Mutating a minibinder against a Frankiaceae helicase

The surface covered by the binder was one face of a helix near the start of the target sequence, which came from a Frankiaceae helicase and may represent a single domain. This face was rich in arginine at one end, hydrophobic in the middle, and polar and acidic at the other end.

Target sequence: MNNEPQIAAADRARRRERLEHSVQQLSDAQVQADEDEFRLGLAALREFSHNHGHTRVPDGQLDPSGFPLATWVAGQRVAHLEDRLPPARRSALERIPGWQWEPATQR

Starting sequence of the 78-residue binder: SKRFEEFRARALEIWKEFEKLAKKFGVDDSPEFKALKKEFESLMKKEPDSDLNKKLLKFFERLLEFFEFVEKAEAAAQ

Here is the predicted structure of the unmutated complex.
């Protein structure tokens, strides 16, 4: 009775399962990195609002730590427009004094 | 940035393990796997950013599905 094909199949299945775990770990790390970036962006935006009284961040504006605040804010507005922004993130942004989803342009 | 470079390094490690698995299944020279390899190489030429990271994760999910299919086909052939 030769079990070599069954042993090899079991080995391949175990290797695939380890790969599933590795991909899940990488996915979890990406989710955590996205959450951390949101927290950093929200903190930077809150500081900007406090200092300026509005949230019309100039193009290219960085916070003192080098965070790309203007780009990040634009990304949040686009995500909202495309209905991709989770409700919790929408609510957090709406609580920032002076926040507007479609800021009026200066005419 | 450093975090995008770290993700890229991990993705390369995971890809190498998929290549080893393809060899163990005997599908590393198959047209299907060669197409997946070309797709991975194309993704890795792009600018590292969050959008690329999400594309790589979706690509790896498709790879897992490919090997799940190969595994089921092997079991049926016993």
């Amino acid at each position: 009775m030769n079990n070599e094909p069954q042993i090899a199949a079991a080995d391949r299945a175990r290797r695939r399962e380890r790969l599933e775990h590795s991909v899940q770990q990488l996915s979890d790390a990406q989710v955590q990195a996205d959450e951390d970036e949101f927290r950093l962006g929200l903190a930077a935006l809150r500081e900007f609002s406090h200092n300026h009284g509005h949230t019309r961040v100039p193009d290219g504006q960085l916070d003192p730590s080098g965070f790309p605040l203007a780009t990040w804010v634009a990304g949040q507005r686009v995500a909202h427009l495309e209905d991709r922004l989770p409700p919790a993130r929408r609510s957090a942004l709406e609580r920032i004094p002076g926040w507007q989803w479609e800021p009026a342009t200066q005419r | 940035s450093k975090r995008f470079e770290e993700f890229r390094a991990r993705a390369l490690e995971i890809w190498k393990e998929f290549e080893k698995l393809a060899k163990k299944f005997g599908v590393d020279d198959s047209p299907e796997f060669k197409a997946l390899k070309k797709e991975f190489e194309s993704l890795m030429k792009k600018e590292p950013d969050s959008d690329l990271n999400k594309k790589l994760l979706k690509f790896f999910e498709r790879l897992l599905e490919f090997f799940e299919f190969v595994e089921k086909a092997e079991a049926a052939a016993q």

The binder lay against this surface with its first and third helices. Its Phe7, Ile14, Phe18, Leu57, Phe60 and Leu64 surrounded the target's central Leu19, Val23 and Leu26. At one end, binder Glu71 and Glu74 paired with target Arg16 and Arg12, and at the other, polar side chains met target Gln30, Asp34 and Glu37.

All structures and effects described here were computed, and none was measured in an experiment. Each trial added mutations to the best design so far, called the reference, and was judged against it.

Trial 1 introduced S50N and E68K into the third helix, and predicted affinity increased. Binder Asn50 kept the hydrogen bond that serine had made to target Gln30. Binder Glu68 had sat near the like charge of target Glu20, whereas lysine formed a salt bridge with it and also lay against the positively charged target Arg16. Turning repulsion from Glu20 into attraction was a plausible source of the gain, although neither mutation was tested alone. Both were carried forward in the new reference.

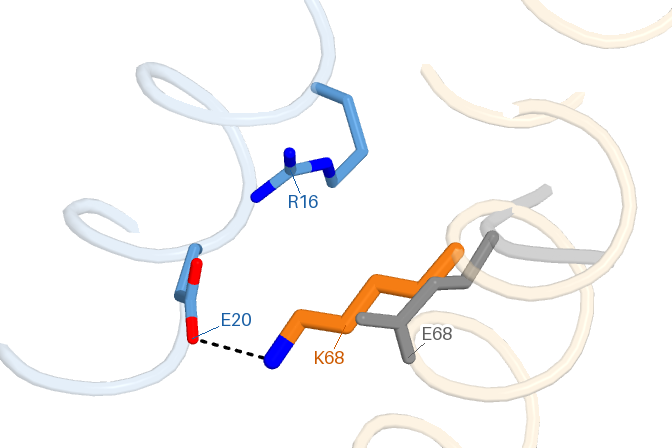
E68K beside target Arg16 and Glu20, with the old side chain in gray, the new one in orange and target residues in blue. Dashes in these pictures mark polar contacts in a single prediction; the text follows the consensus of the predictions, so the two can differ.

Trial 2 combined K24L with L64Y and decreased predicted affinity. In the binder's first helix, Leu24 touched target Arg12 and Arg15 as lysine had. Binder Tyr64 made hydrogen bonds to target Arg16 and Glu20 but gave up leucine's contact with Val23, and the salt bridge from binder Lys68 disappeared. The new hydrogen bonds may not have repaid those losses.

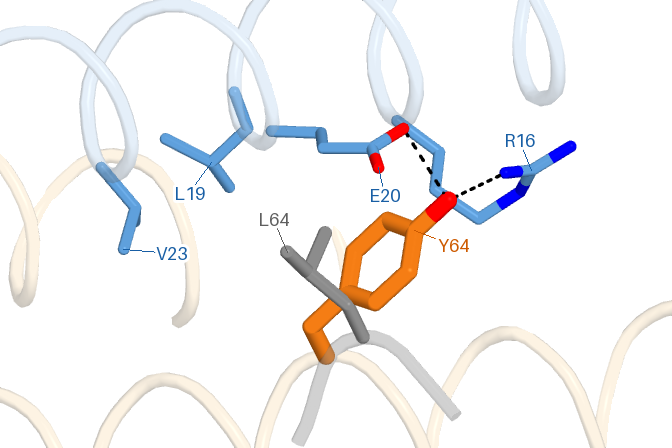
L64Y with target Arg16, Leu19, Glu20 and Val23.

In trial 3, R10G, I14E and N53S left predicted affinity about unchanged. The binder's smaller Gly10 and Ser53 hardly reached target Leu26 and Gln30, while its Glu14 stayed against Leu26 and hydrogen-bonded to target Ser22. The binder shifted, bringing its Phe4 onto target Ala33 and Glu37, which perhaps offset the lost packing. The reference was retained.

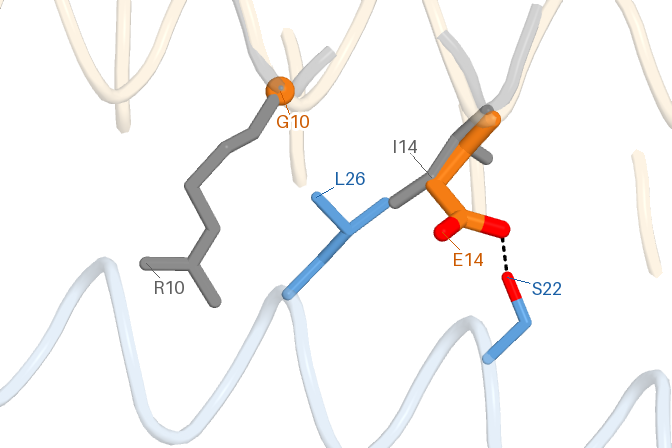
I14E and R10G near target Ser22 and Leu26, with the old binder superimposed on the new pose.

Trial 4 paired E47P with L64Y, and predicted affinity decreased sharply. Binder Tyr64 behaved as in trial 2, and Lys68 again lost its salt bridge to target Glu20. Binder position 47 lay in a loop with no lasting contact before or after, so the contacts did not explain the larger decrease. Proline restricts the backbone and may have strained that loop.

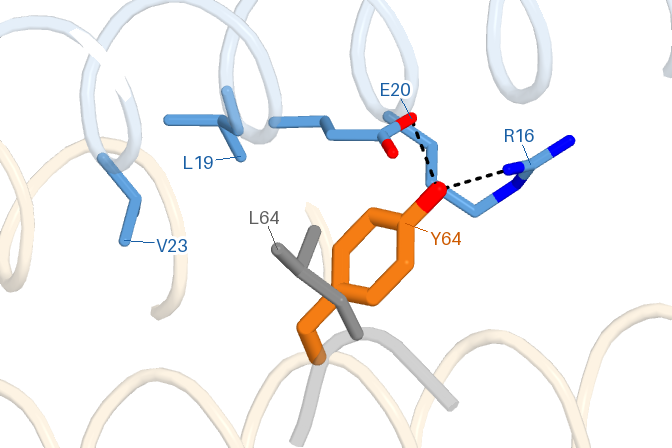
L64Y among target Arg16, Leu19, Glu20 and Val23.

With F18R, F60I and L64P in trial 5, predicted affinity decreased. All three original side chains had touched target Val23, and none of the replacements did. In a shifted pose, binder Arg18 and Pro64 met target Leu19, and binder Ile60 met target Leu26. Uncovering the valine, placing a charge in a hydrophobic patch and putting proline in a helix could each have contributed.

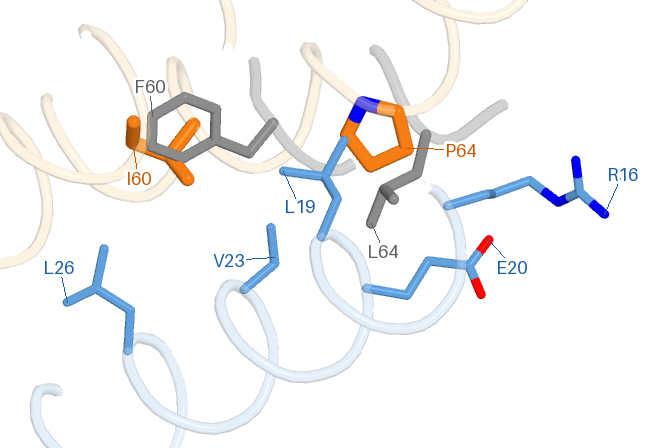
L64P and F60I with target Arg16, Leu19, Glu20, Val23 and Leu26.

Trial 6 tested F7Y and L57F, which brought a large decrease in predicted affinity. Binder Tyr7 kept its contact with target Leu26 and added Gln30. Binder Leu57 had nestled among target Leu26, Ser27 and Gln30, but phenylalanine lay against Val23 and Ser27. The rigid ring may have fitted this site poorly despite being hydrophobic, though the added hydroxyl at position 7 could also have mattered.

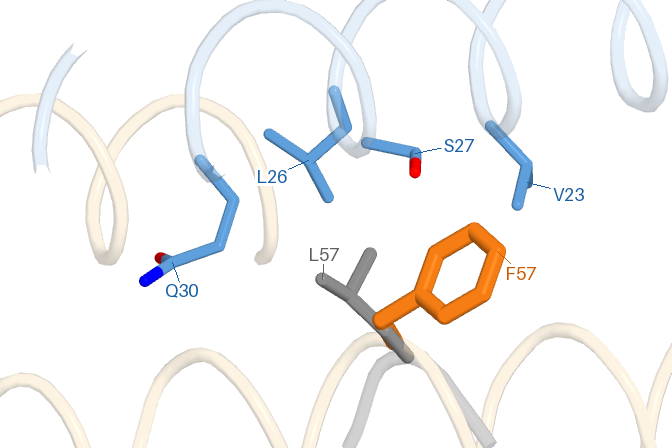
L57F with target Val23, Leu26, Ser27 and Gln30.

The mutations of trial 7, K24L and P48L, made no appreciable difference to predicted affinity. Binder Leu24 preserved the packing against target Arg12 and Arg15 while removing a positive charge near Arg15, and loop position 48 stayed clear of the target. Neither mutation was kept. The apparent tolerance of K24L pointed to L64Y as the likelier cause of the decrease in trial 2.

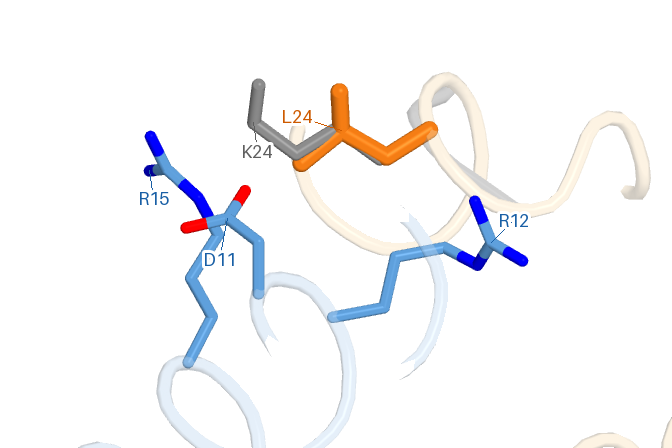
K24L beside target Asp11, Arg12 and Arg15.

Trial 8 made the mutations R3Q and F18Y in the first helix, and predicted affinity decreased. Binder Gln3 only grazed target Ala33, on which arginine had rested. Binder Tyr18 held on to target Leu19 but lost Val23, as did binder Leu64. A hydroxyl is costly to bury without a partner and may have disturbed this nonpolar cluster, but its effect could not be separated from that of R3Q.

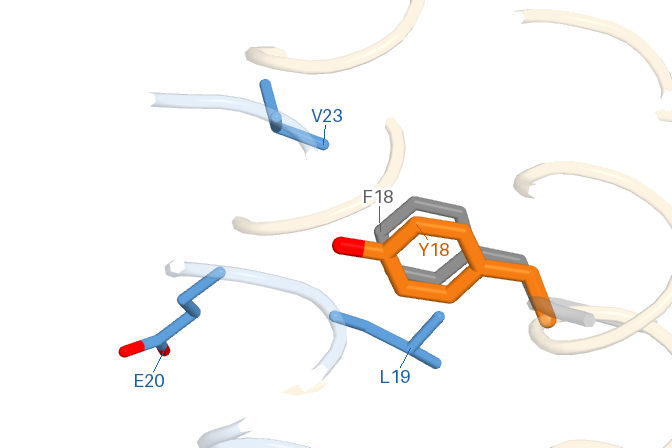
F18Y with target Leu19, Glu20 and Val23.

When R3Q was combined with K68F in trial 9, predicted affinity decreased steeply. This time binder Gln3 stayed against target Ala33. Binder Phe68 touched target Arg16 and Glu20 but could form no salt bridge, and the first helix lost contacts with target Arg12, Leu19 and Val23 while gaining others. The result was consistent with lysine suiting this charged site better than a nonpolar ring.

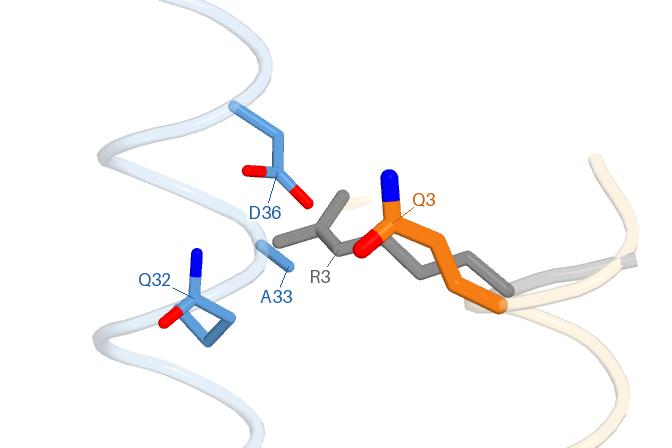
R3Q near target Gln32, Ala33 and Asp36, with the old binder superimposed on the new pose.

Trial 10 introduced R10K, L21Q and K24R, and the decrease in predicted affinity was large. Binder Lys10 still lay against target Leu26. Binder Leu21 had spanned target Arg12, Arg16 and Leu19, whereas glutamine reached Arg15 and Leu19, and binder Arg24 also let go of Arg12. The stalk of an arginine offers a nonpolar surface, which leucine probably covered better than glutamine could.

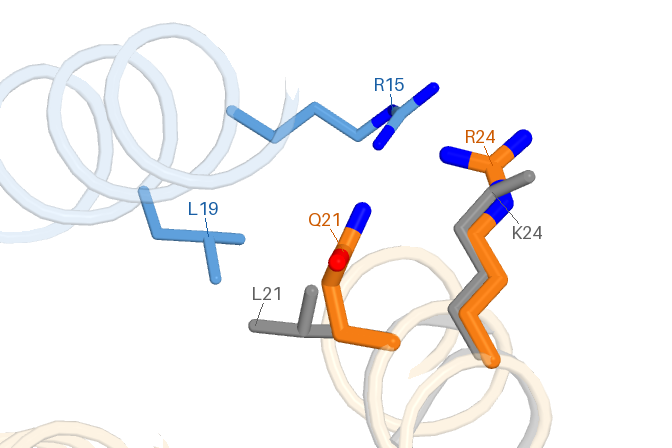
L21Q and K24R near target Arg15 and Leu19, with the old binder superimposed on the new pose.

Trial 11 brought together R3W, K54Y and L64Y, which increased predicted affinity. Where binder Arg3 had touched only target Ala33, tryptophan covered Ala29, Gln30 and Ala33 and hydrogen-bonded to Gln30. Binder Lys54 had made no persistent contact in the reference, but tyrosine lay against target Gln30 and Asp34 and hydrogen-bonded to the aspartate. Both rings offered a broad surface and a hydrogen bond donor, a reasonable match for small alanines among polar neighbours.

Binder Tyr64 touched target Arg16 and Glu20 but no longer Val23, and Lys68 lacked its salt bridge. Because L64Y had twice accompanied a decrease, the gain more likely came from position 3, position 54 or both. All three mutations passed into the new reference.

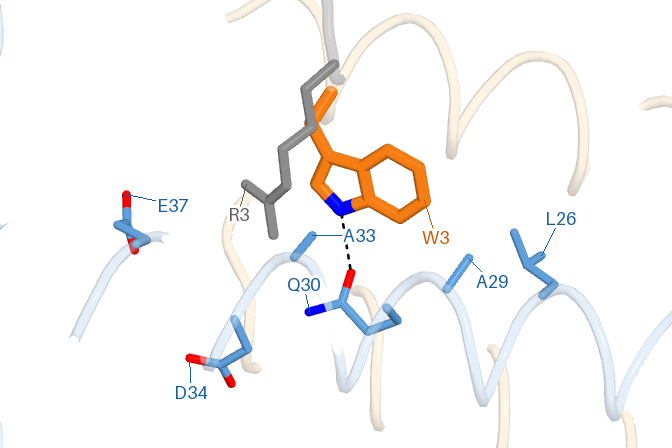
R3W with target Leu26, Ala29, Gln30, Ala33, Asp34 and Glu37.

In trial 12, E17F, N50Y and F67P greatly decreased predicted affinity. In the reference, binder Glu17 had touched target Leu19, binder Asn50 had hydrogen-bonded to target Gln30 and Glu37, and binder Phe67 had rested on target Arg16. The variant could not be placed reliably, so its contacts were unknown. Disruption of the third helix by proline was one possible cause.

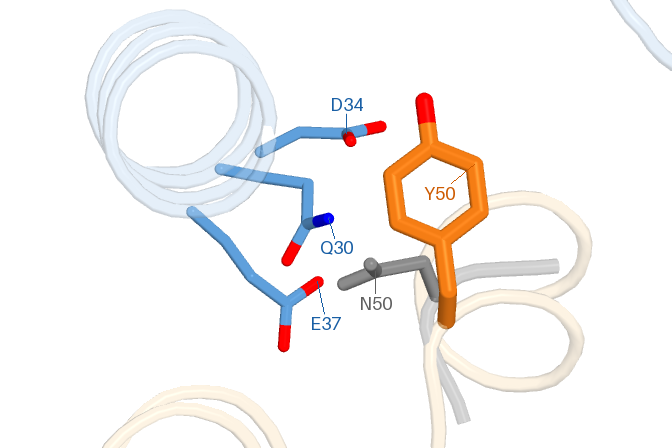
N50Y near target Gln30, Asp34 and Glu37, with the variant superimposed on the reference pose.

Trial 13 tested N53Y, Y54F and F60K, and predicted affinity decreased markedly. The binder adopted a different pose, with its Tyr53 bonded to target Glu37 instead of Gln30 and its Phe54 against target Gly75. Binder Lys60 no longer covered target Val23. A charge facing the hydrophobic centre, together with the loss of the earlier hydrogen bonds from positions 53 and 54, may have made the original arrangement unfavourable.

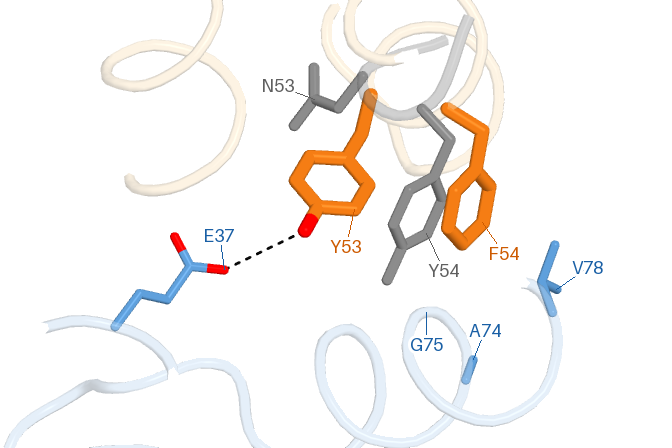
Y54F and N53Y near target Glu37, Ala74, Gly75 and Val78, with the old binder superimposed on the new pose.

The combination of I14T, Y54N and E71D in trial 14 gave a large decrease in predicted affinity. Binder Ile14 had covered target Ser22, Val23 and Leu26, but threonine only brushed the central patch. Binder Asn54 scarcely reached target Gln30 and lost Asp34. Although binder Asp71 formed salt bridges with target Arg12 and Arg16, it lost glutamate's packing against Ala13 and Arg16. Extra charge pairing apparently could not make up for three smaller side chains.

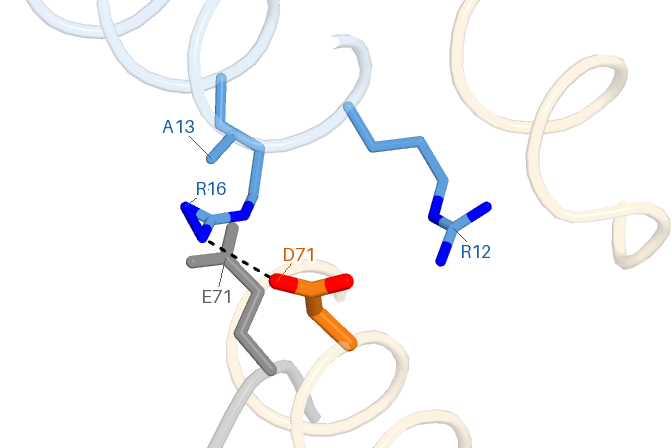
E71D with target Arg12, Ala13 and Arg16.

Trial 15 placed I14V, L21W and F25I in the first helix, and predicted affinity decreased sharply. Binder Val14 retained only target Ser22, losing Val23 and Leu26. Binder Trp21 exchanged target Arg12 and Arg16 for Arg15, and binder Ile25 lost phenylalanine's contact with Arg12. All three replacements were hydrophobic, which suggested that size and shape mattered as well.

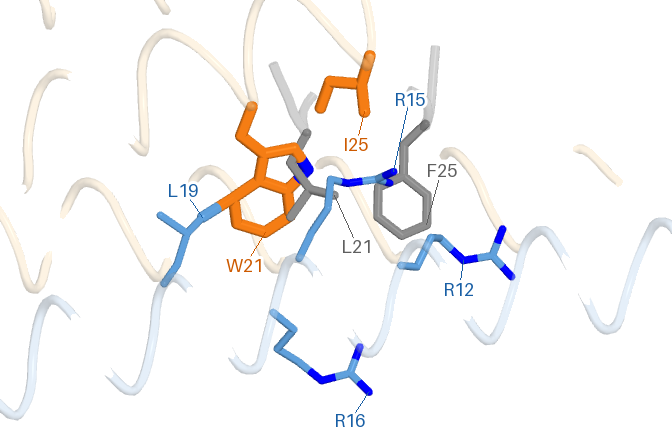
L21W and F25I with target Arg12, Arg15, Arg16 and Leu19.

After L21E, N50R and L57R in trial 16, predicted affinity decreased by a wide margin. No dependable model of the complex emerged. Both binder leucines had been well packed, Leu21 beside target Leu19 and Leu57 beside target Leu26, so charges there may have been hard to accommodate. The mutation at position 50 also removed the asparagine that had bonded to target Gln30 and Glu37.

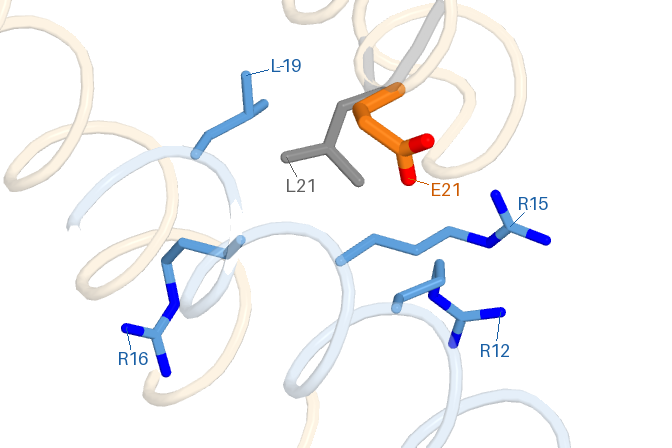
L21E near target Arg12, Arg15, Arg16 and Leu19, with the variant superimposed on the reference pose.

Trial 17 combined F7L, F25E and D51Q and strongly decreased predicted affinity. The binder's position was again too uncertain for new contacts to be read. The mutations removed the Phe7 ring from target Leu26 and Gln30, the Phe25 ring from target Arg12, and the charge that had paired binder Asp51 with target Arg84. Any of these losses could have been responsible.

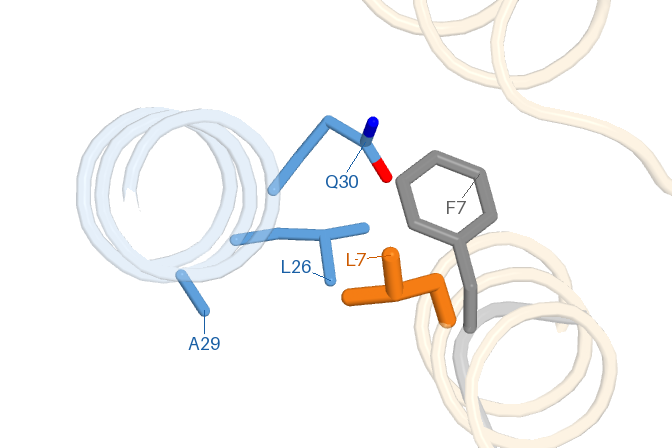
F7L near target Leu26, Ala29 and Gln30, with the variant superimposed on the reference pose.

The best design overall was that of trial 11, which differed from the start by R3W, S50N, K54Y, L64Y and E68K.

Final sequence: SKWFEEFRARALEIWKEFEKLAKKFGVDDSPEFKALKKEFESLMKKEPDNDLNYKLLKFFERLYEFFKFVEKAEAAAQ

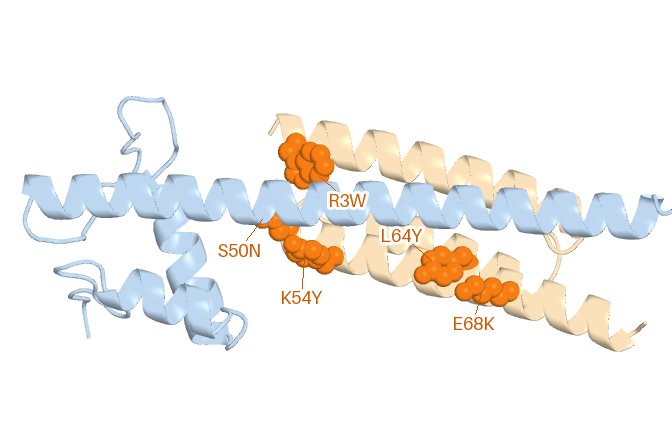
The final complex, with the target in pale blue, the binder in pale orange and the side chains that differ from the start as orange spheres.

Since mutations always came in groups, the preference at any one position remained an inference. At the centre, the predictions favoured closely fitted hydrophobic side chains around target Leu19, Val23 and Leu26, supplied by binder Phe7, Ile14, Phe18, Leu57 and Phe60. At the polar end, they favoured aromatic hydrogen bond donors at binder positions 3 and 54, facing target Gln30 and Asp34, with asparagines at 50 and 53 also bonding to Gln30.

At the arginine-rich end, the predictions favoured keeping binder Leu21 and Phe25 against target Arg12, with binder Glu71 and Glu74 providing salt bridges and lysine at position 68 near target Glu20. Binder Tyr64 was carried along without evidence of a benefit of its own. The changes to avoid, by these predictions, were charged or polar groups at binder positions 18, 21, 57 and 60, bulky rings at 21 and 57, smaller side chains at 14, and proline within the third helix.